The target was the HTH luxR-type domain-containing protein from Yersiniaceae.

Target sequence: MSIIYIERSPLCQLGMKALLAQDILCLSHPSIDFLQNGKTHFNLIIMNFPEKIYLFEEYILFLKHIRALNPKIKTLFFIDKISPLVLSLIARAHPDAILDKKEKTDVVFEMCLALLQQEAPVANGHTWSTKKPPMITPGEVIVLCEIARNESINSIAQRLHLHPKTIYSHLNNASKKFGICNRVELLKMIAML

Starting minibinder: MRKSLEEVSREEIRKIAEEVYRILKSGKGIMFDMIDKLAEKYGVDFDAVEEIGREVYRRMRRR

Co-folded model of the target and the binder:
């Protein structure tokens, strides 16, 4: 019965080891090379959200590989910055549960036990919002990730073979979906990740 | 409203780092609510405490 924890914070790595008192493999970032070394069956993967939204595609790729090795593996996102954007991005990974790192320790423990026992955990623990997160389109994901890489609108438009108006349309649509009043607030949200 | 790491003063960083160092040195282990309690005490984001703690942990391992 093995747990893999994708987390860059040593404090959180130590906290999870103390909480679960089981064999936990901690990685600072997803590494497909680790999977190719023939290490072991994992029943639960716990993941933080990466520091930049454009890194999340590596997380999705990692999940694809580990699910191919164990299709029954349970997936928990354990994150500290919960926002509609982050939840919309995480939904693309189809997790079994999402928890806030600020949650009570006994709630975290009970969720991990339920997932390890292959039970369907509490539905209200699957998302933290009272609302379902907005569905973000592939075009919106691509544009937001390019903006997070500090690319100019014109550079994005050229690389994607799109008009700048199309780039602005994606940004405006994303802003509406996340209840953000202006583009400056959206850019701050992206940059703070 | 909690401050991000960029908004935290050097004096606050030093104090947080000292508290994290004491907890790690004590051998008692880190609990998640301890991280949140430090964040609340200093009015900083949870991830600011994590980032400060990462540096403390790194320095402790070099010894």
């Amino acid at each position: 019965m093995s747990i893999i924890y994708i987390e860059r914070s040593p404090l959180c790595q130590l906290g999870m080891k103390a909480l679960l008192a089981q064999d936990i493999l901690c990685l600072s970032h997803p590494s497909i090379d680790f999977l190719q070394n023939g290490k072991t069956h994992f029943n639960l993967i716990i993941m933080n959200f990466p520091e930049k939204i454009y890194l999340f595609e590596e997380y999705i790729l990692f999940l694809k590989h580990i699910r191919a090795l164990n299709p029954k593996i349970k997936t928990l996102f354990f994150i500290d910055k919960i926002s509609p954007l982050v939840l919309s991005l995480i939904a693309r990974a189809h997790p079994d549960a999402i928890l806030d790192k600020k949650e009570k320790t006994d709630v975290v423990f009970e969720m991990c036990l339920a997932l390890l026992q292959q039970e369907a955990p509490v539905a209200n623990g699957h998302t933290w919002s009272t609302k379902k997160p907005p569905m973000i389109t592939p075009g919106e994901v691509i544009v937001l990730c390019e903006i997070a890489r500090n690319e100019s609108i014109n550079s994005i438009a050229q690389r994607l073979h799109l008009h700048p108006k199309t780039i602005y349309s994606h940004l405006n649509n994303a802003s509406k979906k996340f209840g953000i009043c202006n583009r400056v607030e959206l850019l701050k949200m992206i940059a703070m990740l | 409203m909690r401050k991000s790491l960029e908004e935290v003063s050097r004096e606050e960083i030093r104090k947080i780092a000292e508290e994290v160092y004491r907890i790690l040195k004590s051998g008692k282990g880190i609990m998640f609510d301890m991280i949140d309690k430090l964040a609340e005490k200093y009015g900083v984001d949870f991830d600011a405490v994590e980032e400060i703690g990462r540096e403390v942990y790194r320095r402790m391992r070099r010894r």

All structures and binding effects here were computed rather than measured, so they may be mistaken.

## Variant 1: Tyr57

The first edit was tyrosine 57 to tryptophan, in the binder's third helix, where the tyrosine lay against target Pro10 and Leu14. Predicted affinity fell. No reliable binding arrangement emerged, perhaps because the larger ring fitted that surface poorly.

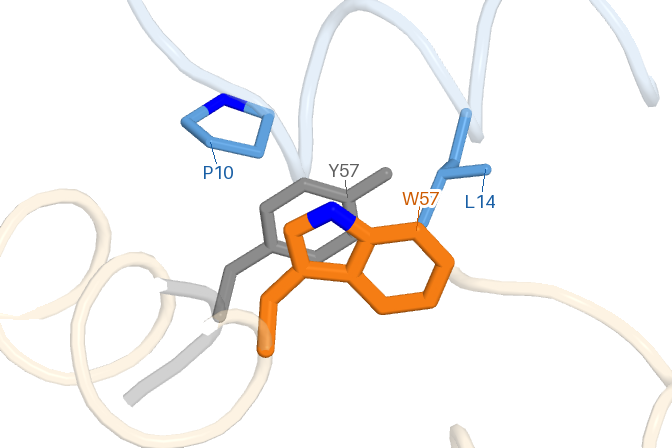
Tyrosine 57 (gray) to tryptophan (orange), with target Pro10 and Leu14 (blue). These views use one predicted model apiece and draw its polar contacts as dashes; a bond that most other predictions lack is treated as absent in the text.

## Variant 2: Asp47

Aspartate 47 to lysine reversed a charge in helix 3. The aspartate had formed a salt bridge with target Lys81, but also sat near the negative Asp80. The edit was predicted to be helpful, and this became the parent sequence. Lys47 hydrogen-bonded to the backbone of target Leu193, and binder Asp45 took over the bridge to Lys81. Relieving repulsion from Asp80 may have outweighed a lost hydrogen bond between binder Glu50 and target Ser9.

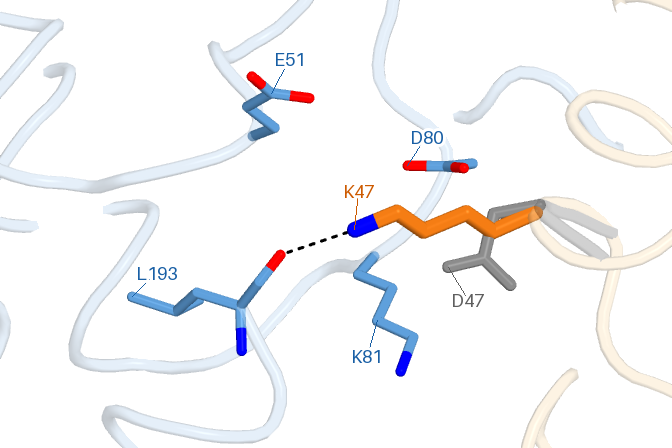
Aspartate 47 to lysine, with target Asp80, Lys81 and Leu193.

## Variant 3: Glu50 and Arg54

Helix 3 received glutamate 50 to histidine and arginine 54 to valine. Glu50 had touched target Ser9 and Cys12 and paired with Lys101, close to the acidic Glu7 and Asp80. Arg54 had rested on target Pro10, near the positive Arg8. The variant was much less likely to bind, by the model, and had no dependable placement. Either edit could have been responsible.

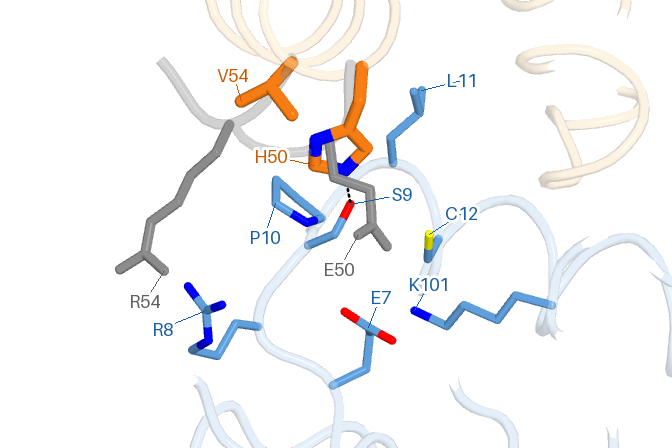
Glutamate 50 to histidine and arginine 54 to valine, with target Arg8, Ser9, Pro10 and Lys101.

## Variant 4: Ile30

Isoleucine 30 to leucine altered a loop residue that packed against target Leu11. This was predicted to be severely damaging, and the complex became uncertain. Both side chains are hydrophobic and equal in size, so isoleucine's branching near the backbone probably mattered.

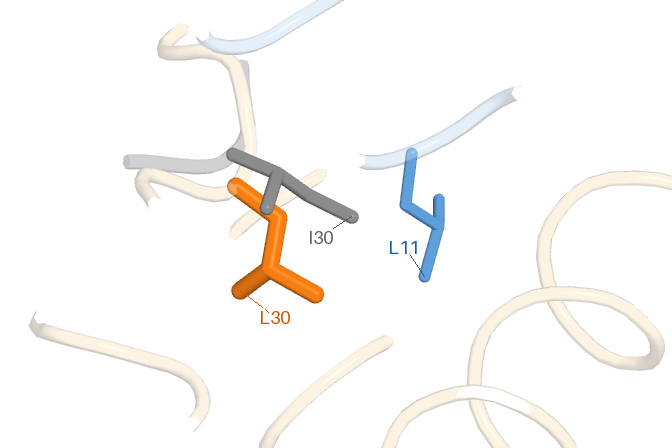
Isoleucine 30 to leucine, with target Leu11.

## Variant 5: Leu24 and Gly53

Leucine 24 to phenylalanine, in helix 1, came with glycine 53 to isoleucine, in helix 3. Leu24 had contacted target Leu11, which Gly53 only grazed. Predicted affinity dropped sharply, with no convincing docking. The added bulk may have crowded Leu11, though neither edit was tested alone.

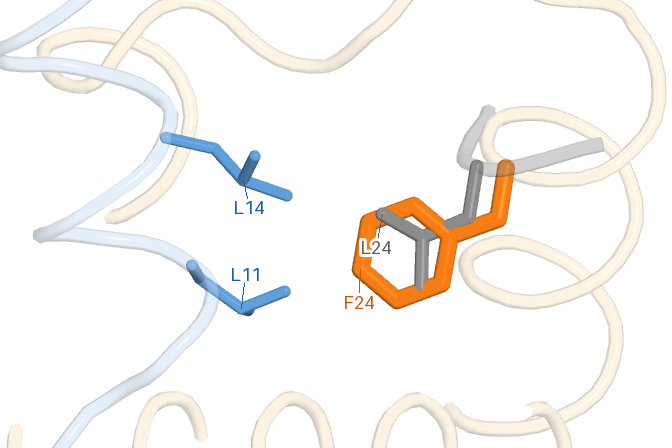
Leucine 24 to phenylalanine, overlaid on the parent's pose, with target Leu11 and Leu14.

## Variant 6: Glu50

Glutamate 50 to aspartate shortened the acid that touched target Ser9 and Cys12 and bridged to Lys101. It was predicted to impair binding. The model found no clear arrangement; in this parent, the interface may have needed glutamate's reach to Lys101.

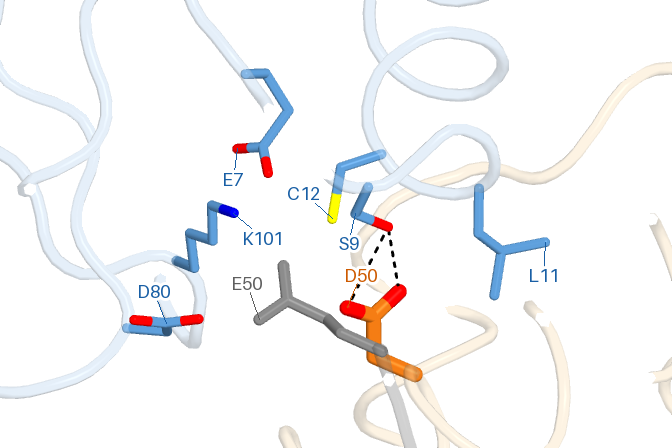
Glutamate 50 to aspartate, with target Ser9, Cys12 and Lys101.

## Variant 7: Glu51

Glutamate 51 to glycine removed a helix 3 side chain that formed a salt bridge with target Arg8. The edit was predicted to be very harmful, leaving the binder's placement unresolved. Both the missing charge pair and glycine's tendency to loosen helices could have contributed.

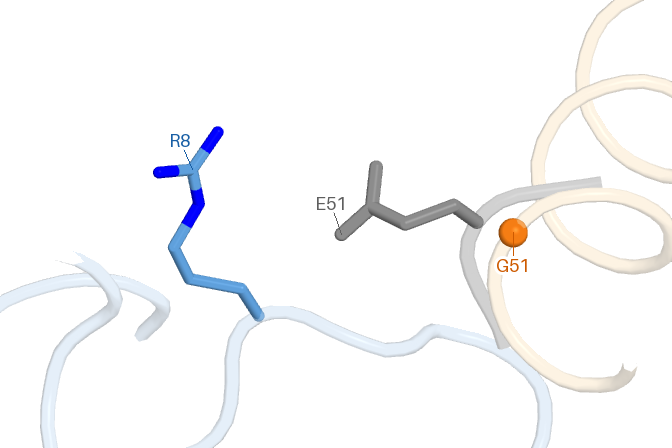
Glutamate 51 to glycine, with target Arg8.

## Variant 8: Phe32 and Arg54

This variant combined phenylalanine 32 to tyrosine, in helix 2, with arginine 54 to methionine. Phe32 had contacted target Cys12, Gly15, Met16 and Phe78, while Arg54 lay on Pro10 near Arg8. Predicted affinity rose greatly, making this the parent sequence.

The binder shifted on the target. Tyr32 hydrogen-bonded to Asp80 and packed against Cys12 and Lys101, while Met54 covered Pro10, Leu11 and Leu14. Binder Met31 gained target Gly15, Met16 and Leu19; binder Val20 and Leu24 left Leu11, and Asp36 left Lys102. A new polar anchor and a hydrophobic replacement for a repelled charge were both plausible gains, but their shares could not be separated.

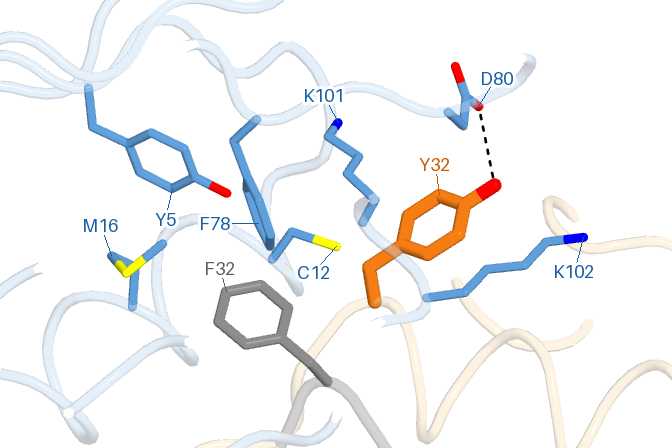
Phenylalanine 32 to tyrosine, with target Cys12, Met16, Phe78, Asp80 and Lys101.

## Variant 9: Gly29

Glycine 29 to glutamate added a side chain where the loop only brushed target Gly15 and Ala18. By the model, the variant was less likely to bind. Glu29 did reach Ala18 and Leu19, but that nonpolar patch probably offered little compensation for its charge.

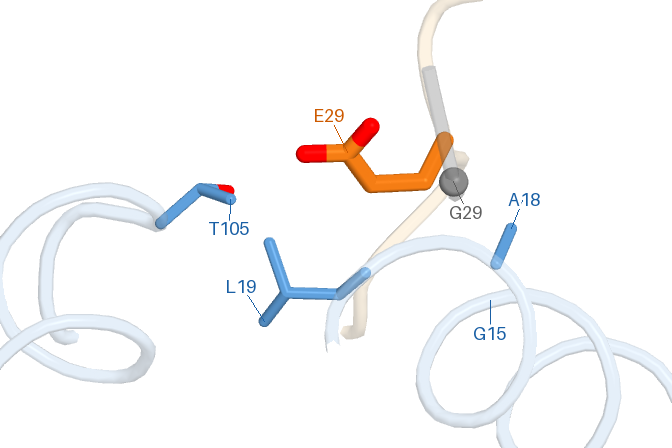
Glycine 29 to glutamate, with target Gly15, Ala18 and Leu19.

## Variant 10: Glu50

Next came glutamate 50 to tyrosine. Since the shift, Glu50 had hydrogen-bonded to target Ser9 and touched Leu11. The edit was predicted to impair binding severely, and no trustworthy complex formed. An aromatic ring was probably too bulky for this site.

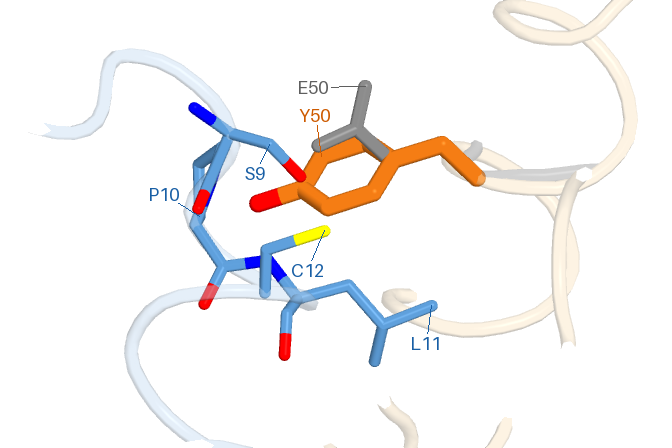
Glutamate 50 to tyrosine, overlaid on the parent's pose, with target Ser9 through Cys12.

## Variant 11: Glu50

Glutamate 50 to aspartate was tried again, now with the glutamate contacting target Ser9 and Leu11 rather than Lys101. It was predicted to be harmless but no improvement, so the parent sequence stayed. Asp50 kept the Ser9 hydrogen bond and added one to the Leu11 backbone. With no salt bridge to maintain, a shorter acid apparently sufficed.

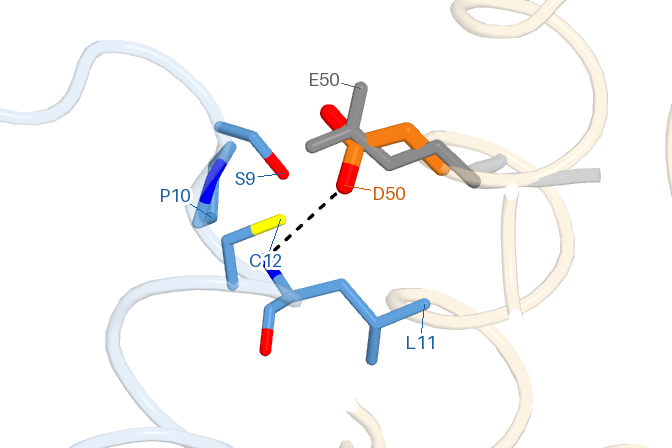
Glutamate 50 to aspartate, with target Ser9, Pro10, Leu11 and Cys12.

## Variant 12: Asp33

Aspartate 33 to asparagine neutralized a helix 2 residue lying against target Lys102. This was predicted to be advantageous and was carried forward. Asn33 kept that contact and hydrogen-bonded to the backbone of target Glu103, although binder Met31 lost touch with Thr105. Unlike aspartate, an amide can donate a hydrogen bond, which may explain the gain.

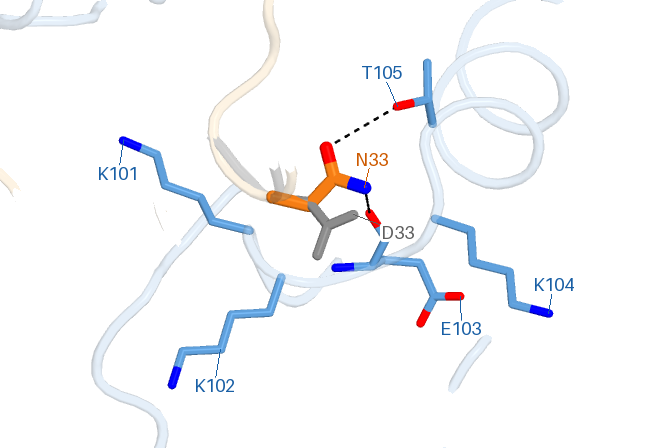
Aspartate 33 to asparagine, with target Lys102, Glu103 and Thr105.

## Variant 13: Met54

Methionine 54 to proline replaced the side chain covering target Pro10, Leu11 and Leu14. Predicted affinity fell steeply, and the docking became unreliable. Proline probably disrupted helix 3 as well as giving up that hydrophobic cover.

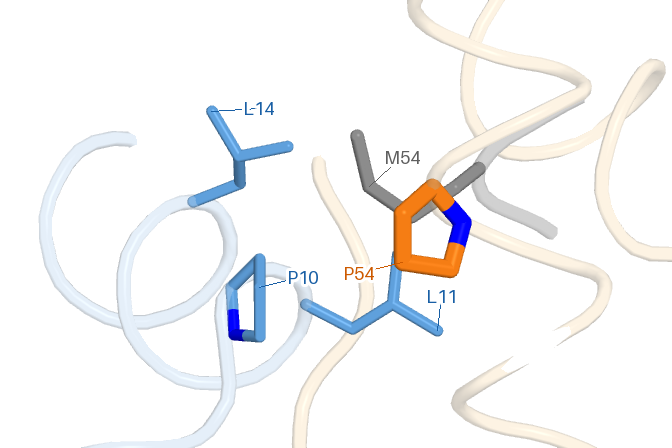
Methionine 54 to proline, with target Pro10, Leu11 and Leu14.

## Variant 14: Gly27

Glycine 27 to phenylalanine put a ring at a loop position that scarcely met target Ala18. The edit was predicted to be tolerated, without a clear gain, and was not kept. Phe27 packed against target Gly15, Ala18 and Leu19, but binder Glu50 lost its packing with Ser9, and Met54 with Leu14. These changes may have cancelled out.

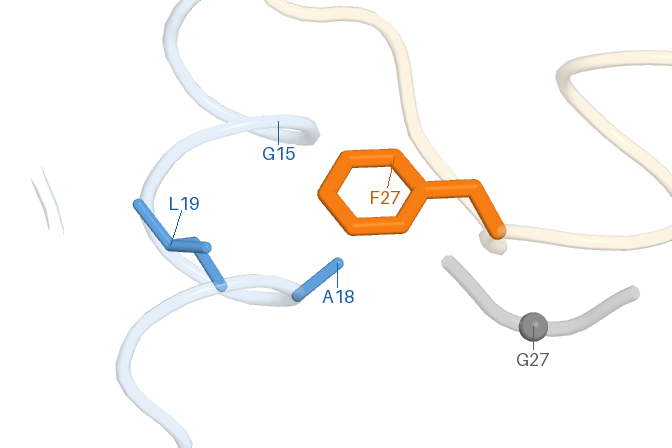
Glycine 27 to phenylalanine, with target Gly15, Ala18 and Leu19.

## Variant 15: Gly29 and Glu50

Glycine 29 to alanine was paired with glutamate 50 to aspartate. The glycine had skimmed target Gly15 and Ala18, and the glutamate had engaged Ser9 and Leu11. Together they were predicted to improve binding, and both entered the parent sequence.

Ala29 settled against target Gly15, Ala18 and Leu19, and Asp50 hydrogen-bonded to Ser9 and the Leu11 backbone. Binder Met31 regained target Thr105, and Phe46 gained Cys12. A methyl group probably suited the nonpolar patch better than glutamate had, but Ala29 was never tested alone.

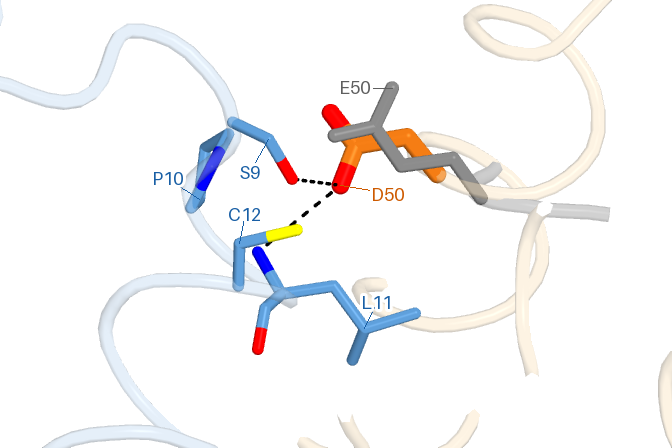
Glutamate 50 to aspartate in the paired variant, with target Ser9 through Cys12.

## Variant 16: Met34

Methionine 34 to proline changed a helix 2 residue with only glancing contact to target Thr105. It was predicted to be harmful. Pro34 made no consistent contact, and its neighbors rearranged: Met31 exchanged target Thr105 for Phe78, Tyr32 left Cys12, and Asn33 moved its backbone hydrogen bond from Glu103 to Lys102. Proline probably distorted this stretch.

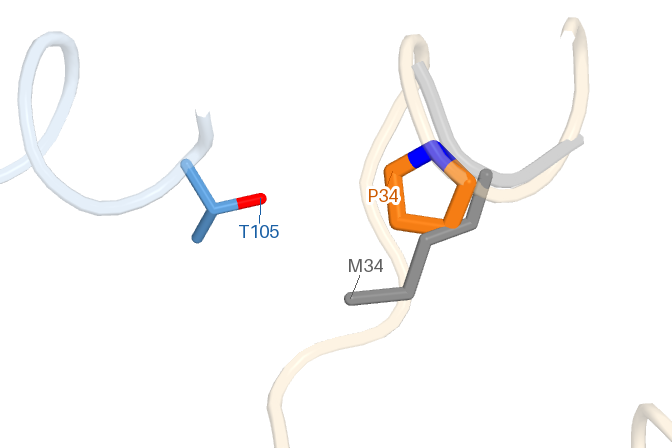
Methionine 34 to proline, with target Thr105.

## Variant 17: Gly53

Glycine 53 to alanine added a methyl group where helix 3 passed lightly by target Leu11. Predicted affinity declined, and the edit was dropped. Ala53 still hardly touched Leu11. Binder Asp36 gained target Lys102 and Tyr57 gained Leu11, but Ile35 lost Leu11, Phe46 lost Cys12, and Asp50 lost its packing against Ser9. Even a methyl may have nudged the helix out of place.

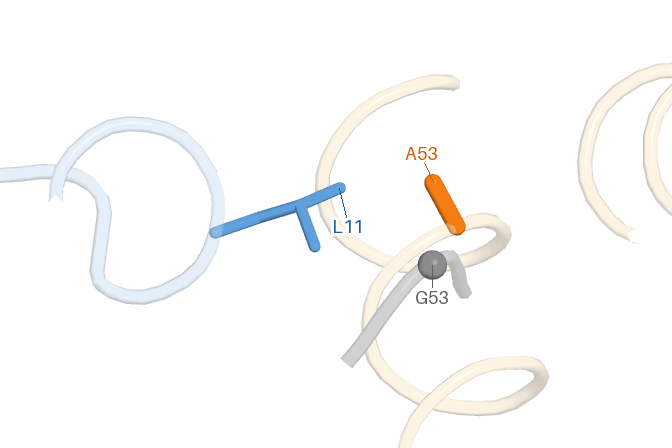
Glycine 53 to alanine, with target Leu11.

## The resulting design

Variant 15 was the best overall, with a confidently modelled interface and far better predicted binding than the start. It carried Ala29, Tyr32, Asn33, Lys47, Asp50 and Met54.

Final sequence: MRKSLEEVSREEIRKIAEEVYRILKSGKAIMYNMIDKLAEKYGVDFKAVDEIGMEVYRRMRRR

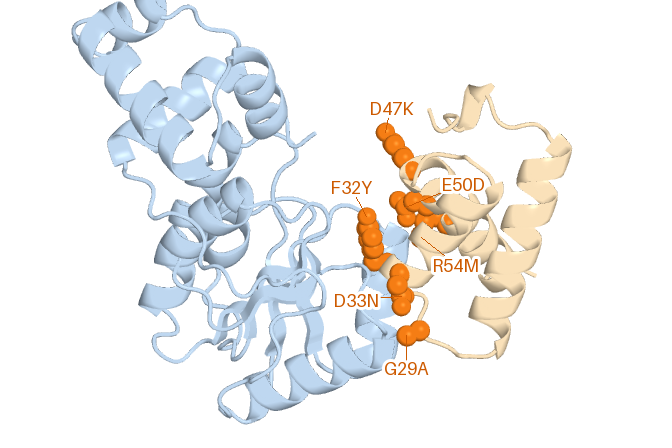
The final complex, with the target pale blue, the binder pale orange and side chains differing from the start as orange spheres.

The predictions favored hydrophobic cover for target residues Pro10 through Leu19. Binder Ile30, Ile35 and Met54 surrounded Leu11, Tyr57 met Leu14, and Phe46 met Cys12. Small Ala29 and flexible Met31 covered the patch around Gly15 and Leu19.

Around that core, they favored well-placed hydrogen bonds: a tyrosine hydroxyl at binder position 32 for target Asp80, an amide at 33 for the Glu103 backbone, and an acid at 50 for Ser9, with aspartate acceptable only after the binder shifted. Lysine was preferred to aspartate at 47, although it made no steady contact in the final complex.

The predictions argued against proline at 34 or 54, glycine at 51, glutamate at 29, leucine at 30, rings at 50, tryptophan at 57, and enlarging Gly53.